The starting design was an antibody Fv against ImmR, a bacterial helix-turn-helix transcriptional regulator.

Target: MKYKVKIQELRKEKGLSQQELADKLNISQMMISKYENKSIDPSLERLVEIASILDVSLDELVEFNKIHDKYSKEIKNKW

Starting design: VH: QVQLQQPGAELVKPGASVKLSCKASGYFSKFEYIHWVKQRPGHGLEWIGEINPYNGKTNYNEKIQKKATLTADKSSSTAFMQLSSLTSEDSAVYYCARDKFGSGMSVWGAGTTVTVSS VL: DILLTQSPAILSVSPGERVSFSCRASQSVSAQLHWYQQRTNGSPRLLIKYAKRLASGIPSRFSGSGSGTDFTLSINSVESEDIANYYCQQSKKSPWTFGSGTKLEIK

The light chain met the target around a short loop at Gly15 and formed salt bridges with target Glu13, Glu20, Asp55 and Glu60. The heavy chain set two phenylalanines against target Leu25 and the helix carrying Glu49, Ser52 and Ile53. Every structure and binding outcome here was computed by a predictive model, not measured. Numbering is sequential along each chain, and antibody residues are labelled heavy or light.

## Variant 1

The changes were heavy Phe31→Leu + Phe101→Arg and light Tyr50→Pro + Lys92→Met. In order, the old residues touched target Leu25 and Glu49, Ser52 and Ile53, Lys14, and Glu20. The set was predicted to be damaging, and the model could not place the antibody reliably. Three rings and a salt bridge went at once, so no single loss could be blamed.

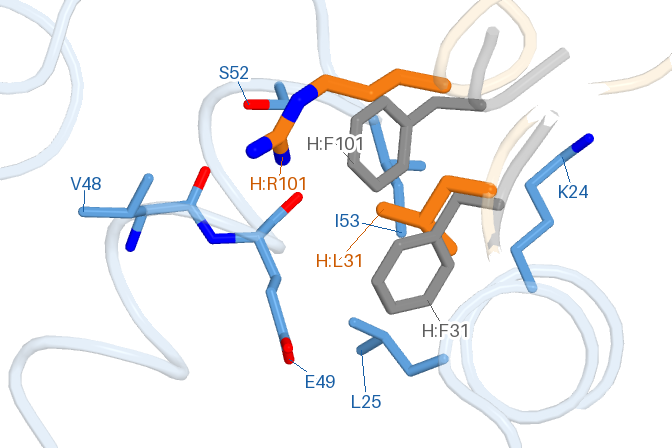
Heavy Phe31→Leu + Phe101→Arg, overlaid on the parent's pose near target Leu25, Glu49 and Ile53, with old side chains gray, new ones orange and target residues blue. Throughout, dashed lines are the polar contacts of just the one model drawn; the text follows the consensus of the predictions, so the two can differ.

## Variant 2

Heavy Phe31→Leu + Phe101→Leu shrank both phenylalanines, while light Arg53→Asp replaced a residue that bridged target Glu13 and Glu60 and hydrogen-bonded to the Asp55 backbone. Predicted affinity was lower, with no dependable pose. An aspartate facing two glutamates would plausibly be repelled, though the leucines may have contributed.

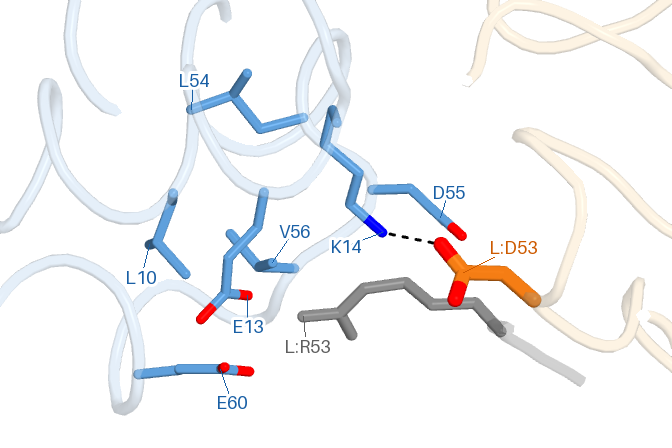
Light Arg53→Asp with target Glu13, Lys14, Asp55 and Glu60.

## Variant 3

This variant combined heavy Phe101→Tyr + Gly102→Tyr with light Lys49→His + Tyr50→Phe. Heavy Gly102 had only grazed target Lys24, and light Lys49, a framework residue, had paired with target Asp55. It was inferior by the score, and its placement was uncertain. Histidine is mostly uncharged at neutral pH and probably made a poor substitute in that salt bridge.

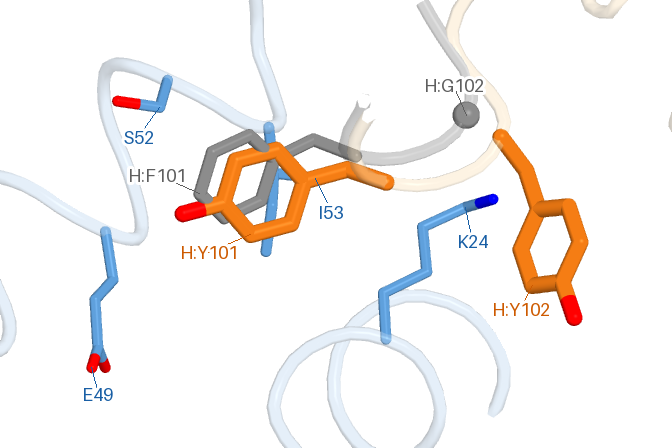
Heavy Phe101→Tyr + Gly102→Tyr with target Lys24, Ser52 and Ile53.

## Variant 4

Heavy Phe31→Tyr + Gly102→Ala came with light Ser30→Met + Tyr50→Asp, the light residues having rested against target Gly15 and Lys14, respectively. The combination was expected to hurt, and no clear binding mode emerged. Aspartate might in principle pair with a lysine, but here it may have come too near the target's acidic side chains.

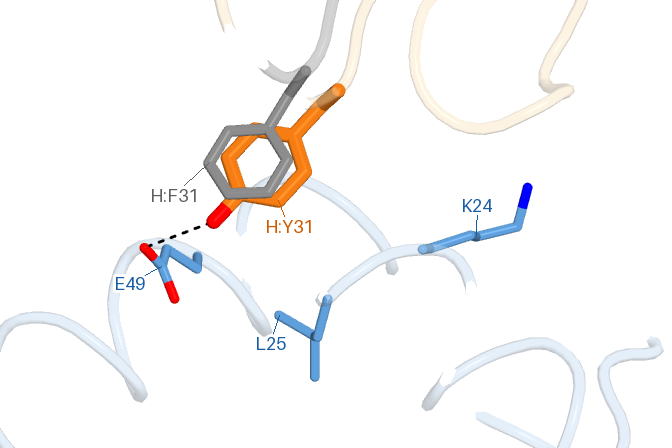
Heavy Phe31→Tyr with target Lys24, Leu25 and Glu49.

## Variant 5

Heavy Phe31→Tyr was joined by light Ala31→Gly + Lys49→Tyr + Tyr50→Phe. Light Ala31 and Tyr50 had both touched target Lys14, and light Lys49 had held Asp55. These changes were predicted to be deleterious, leaving the docking unresolved. The aromatic swaps were conservative, so the lost charge was a natural, though unproven, suspect.

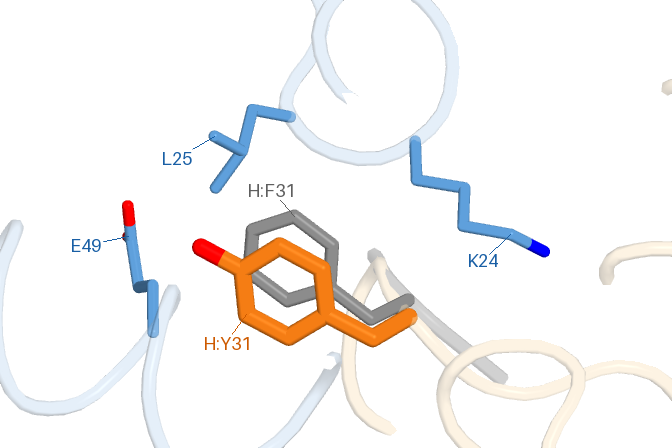
Heavy Phe31→Tyr, overlaid on the parent's pose, with target Leu25 and Glu49.

## Variant 6

Light Gln32→Ser + Lys49→Arg altered the partner of target Asp55 and a glutamine that hydrogen-bonded to target Glu20 and the Gly15 backbone. The pair was inferior by the score and yielded no trustworthy complex. Serine was probably too short for both hydrogen bonds, and arginine, despite keeping the charge, may have fitted differently.

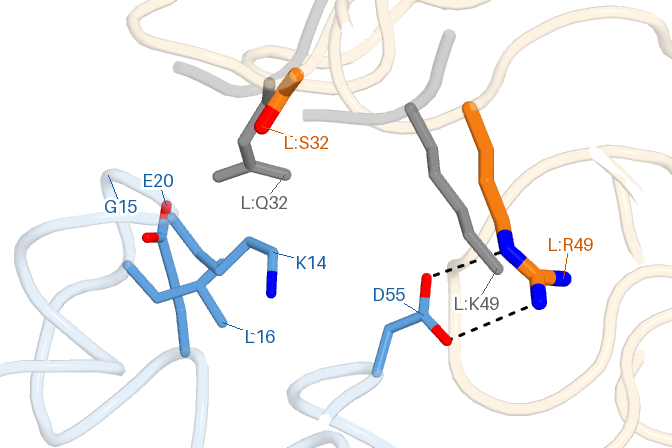
Light Gln32→Ser + Lys49→Arg with target Gly15, Glu20 and Asp55.

## Variant 7

Light Ala31→Glu + Gln32→Phe changed neighbours that contacted target Lys14, Gly15 and Glu20. Predicted affinity fell, and the model settled on no firm arrangement. Phenylalanine cannot make the glutamine's side-chain hydrogen bonds, and the added acid may have been unwelcome near target Glu13.

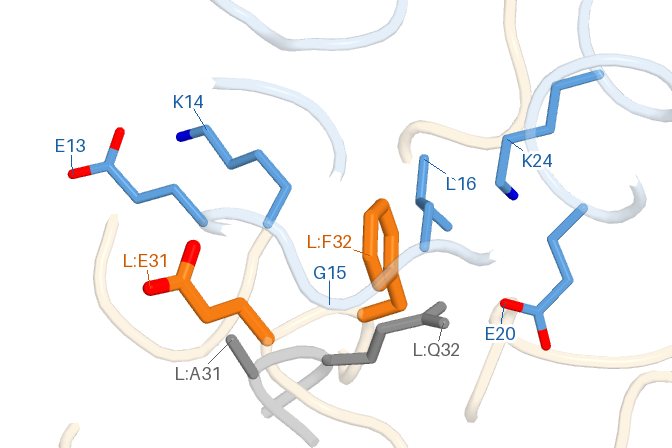
Light Ala31→Glu + Gln32→Phe with target Glu13, Lys14, Gly15 and Glu20.

## Variant 8

Heavy Phe31→Tyr + Gly102→Leu, at residues touching target Leu25, Glu49 and, faintly, Lys24, accompanied light Gln32→Leu beside Gly15 and Glu20. This was predicted to be damaging, with an unreliable pose. Leucine roughly matches glutamine in size but lacks its amide, again suggesting that those hydrogen bonds mattered.

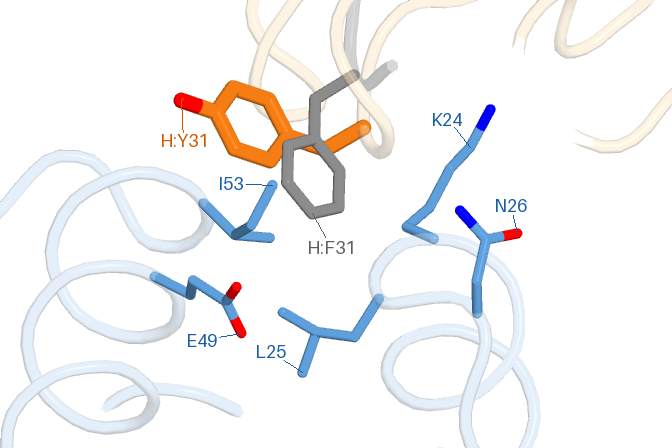
Heavy Phe31→Tyr with target Leu25, Asn26, Glu49 and Ile53.

## Variant 9

Heavy Phe31→Lys + Phe101→Tyr + Gly102→Ser and light Tyr50→Arg altered the heavy chain's contacts around target Leu25 and Ile53, along with the ring against Lys14. The variant was expected to hurt binding and could not be docked convincingly. Both new positive charges may have sat badly, one near a target leucine and the other beside a target lysine.

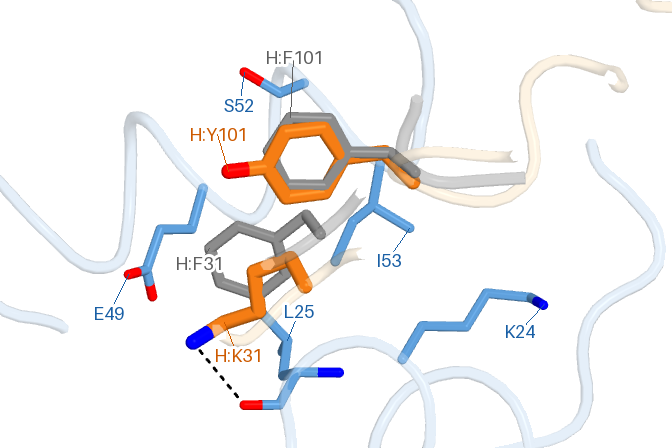
Heavy Phe31→Lys + Phe101→Tyr with target Leu25, Glu49 and Ile53.

## Variant 10

The changes were heavy Phe101→Arg + Met105→Phe and light Ser30→Thr + Ala31→Met. Heavy Phe101 had lain against target Ser52 and Ile53, heavy Met105 had made no lasting contact, and the light residues had touched Gly15 and Lys14. The set was predicted to be advantageous and became the parent.

Light Thr30 hydrogen-bonded to the target Gly15 backbone, and light Met31 covered both Lys14 and Gly15. Light Gln32 gained contact with target Leu16 and heavy Lys30 bridged to Glu49, while light Arg53 stopped leaning on Lys14. Neither new heavy residue touched the target steadily. A closer fit around the Gly15 loop was a plausible explanation, and the ring at heavy 101 was evidently dispensable in this combination.

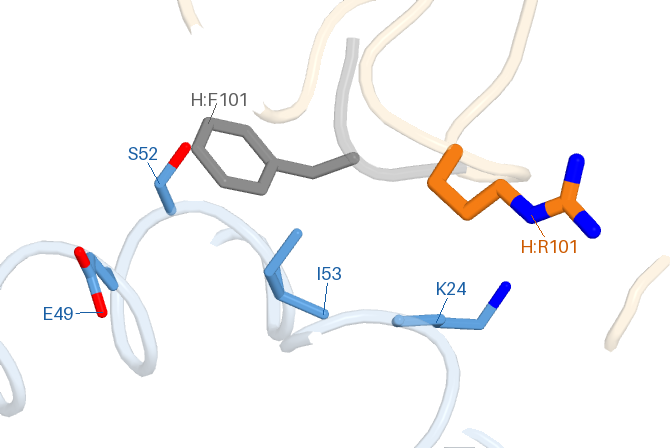
Heavy Phe101→Arg with target Lys24, Ser52 and Ile53.

## Variant 11

Heavy Tyr33→Leu + Lys100→Arg and light Ser94→Leu replaced residues with no persistent target contact. They were predicted to be neutral, so the parent was kept. Heavy Arg100 formed a salt bridge with target Asp55, and heavy Arg101 hydrogen-bonded to the Lys24 backbone, while neither leucine engaged. The contacts did not explain the lack of gain.

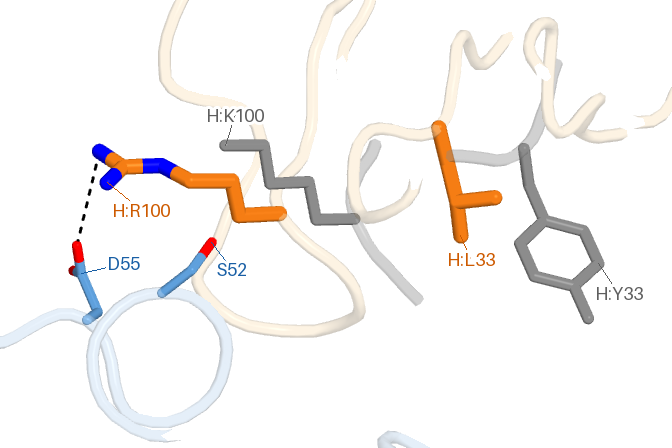
Heavy Tyr33→Leu + Lys100→Arg with target Ser52 and Asp55.

## Variant 12

Light Lys49→Ala + Tyr50→Leu replaced the residues contacting target Asp55 and Lys14. Predicted affinity was much lower, and the complex lost its defined pose. Alanine cannot form the salt bridge, and leucine offers a lysine's hydrocarbon stem less flat surface than tyrosine does. Either loss could have been responsible.

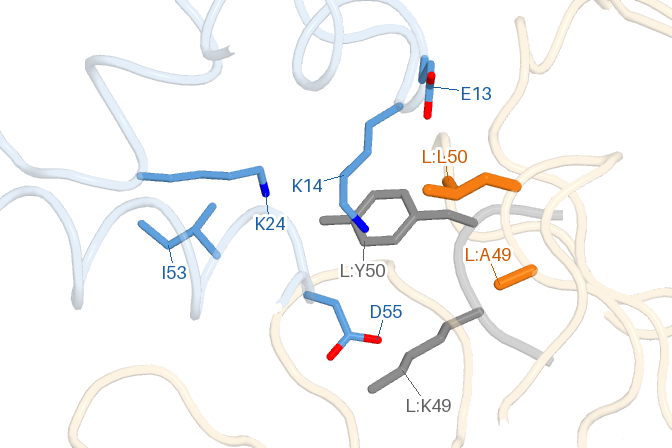
Light Lys49→Ala + Tyr50→Leu with target Lys14 and Asp55.

## Variant 13

Heavy Ser103→Thr and light Ala51→Thr + Ser91→Gln also changed positions without steady target contact. The variant was superior by the score and became the parent. Heavy Thr103 nestled against target Asp55, and heavy Arg101 reached Ile53 and hydrogen-bonded to the Lys24 backbone. Threonine's extra methyl may have helped seat CDR-H3, although the light changes, which made no stable contact, could have acted indirectly.

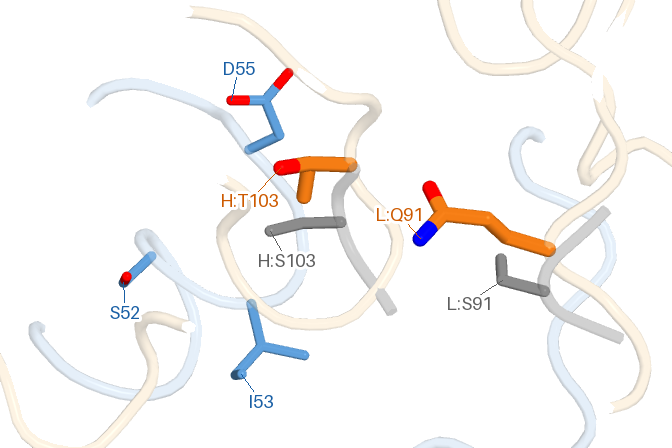
Heavy Ser103→Thr and light Ser91→Gln with target Ser52, Ile53 and Asp55.

## Variant 14

Heavy Phe31→Val came with light Lys49→Ala + Tyr50→Lys. The phenylalanine now lay against target Glu49 and Ile53, and the light pair still met Asp55 and Lys14. The set was predicted to be strongly deleterious, with no credible docking. Moving the lysine one position along apparently did not make up for the lost salt bridge and rings.

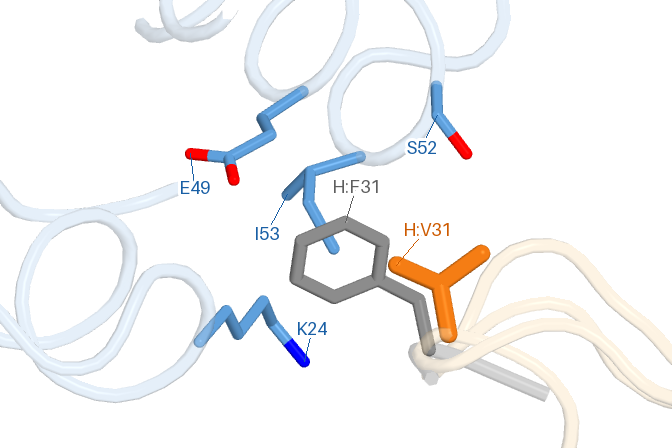
Heavy Phe31→Val, overlaid on the parent's pose, with target Glu49 and Ile53.

## Variant 15

Heavy Phe31→Glu + Thr103→His changed the residue against target Glu49 and Ile53 and the one against Asp55. The pair was far inferior by the score, and the antibody's position became uncertain. The glutamate probably faced a like charge while giving up nonpolar contact, and histidine may have been too bulky.

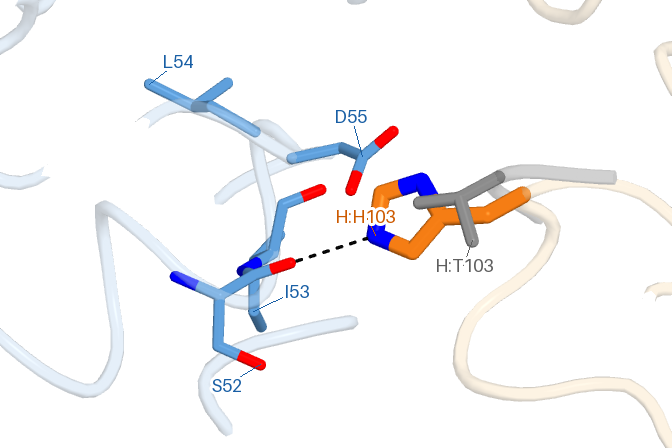
Heavy Thr103→His with target Ser52, Ile53 and Asp55.

## Variant 16

Heavy Tyr54→Ser + Lys100→Arg replaced a tyrosine with no regular target contact and a lysine that only brushed target Ser52. This was predicted to be beneficial and was kept. Heavy Arg100 bridged to target Asp55 and hydrogen-bonded to both the side chain and backbone of Ser52. Heavy Ser54 stayed unengaged, and heavy Arg101 lost contact with Ile53.

Arginine's branched, charged tip can serve several acceptors at once, which probably helped. However, the same change brought no net gain in variant 11, where the Ser52 bonds were absent, so the altered parent or the accompanying changes may have mattered.

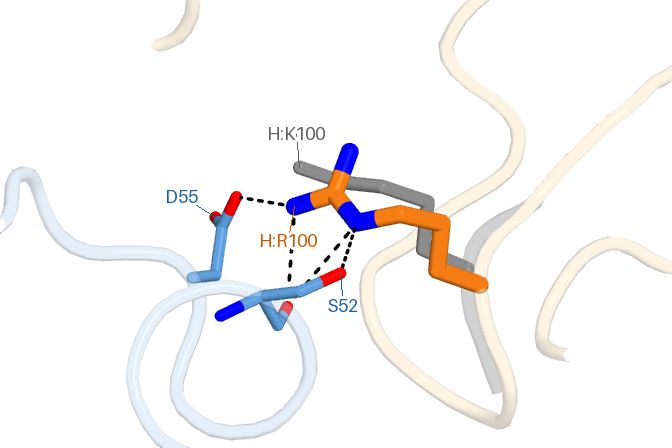
Heavy Lys100→Arg with target Ser52 and Asp55.

## What the predictions favor

The best design was variant 16, which also carried the changes from variants 10 and 13. It was far superior to the start by the score, although its modelled interface was only moderately confident.

Final design: VH: QVQLQQPGAELVKPGASVKLSCKASGYFSKFEYIHWVKQRPGHGLEWIGEINPSNGKTNYNEKIQKKATLTADKSSSTAFMQLSSLTSEDSAVYYCARDRRGTGFSVWGAGTTVTVSS VL: DILLTQSPAILSVSPGERVSFSCRASQSVTMQLHWYQQRTNGSPRLLIKYTKRLASGIPSRFSGSGSGTDFTLSINSVESEDIANYYCQQQKKSPWTFGSGTKLEIK

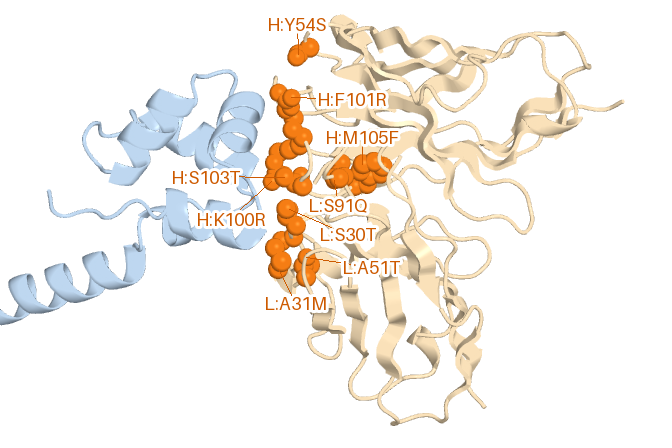
The whole final complex, with the target pale blue, the antibody pale orange and side chains differing from the start as orange spheres.

The predictions favored positive side chains facing the target's acids: light Arg53 at Glu13 and Glu60, light Lys92 at Glu20, heavy Lys30 at Glu49, and light Lys49 with heavy Arg100 at Asp55. They also favored hydrogen bonds to the target's backbone, from light Thr30 and Gln32 to Gly15, heavy Arg100 to Ser52, and heavy Arg101 to Asp23 and Lys24. Close packing came from the ring of heavy Phe31 on target Glu49 and Ile53, the compact heavy Thr103 on Asp55, and light Met31 and Tyr50 around Lys14.

Every variant that replaced heavy Phe31 or Gly102, or light Gln32, Lys49 or Tyr50, fared worse, though none of those changes was tested alone. On that evidence, the predictions favored keeping these residues and avoiding new acids near the target's carboxylates, lost salt bridges, and nonpolar replacements for the glutamine at the Gly15 loop.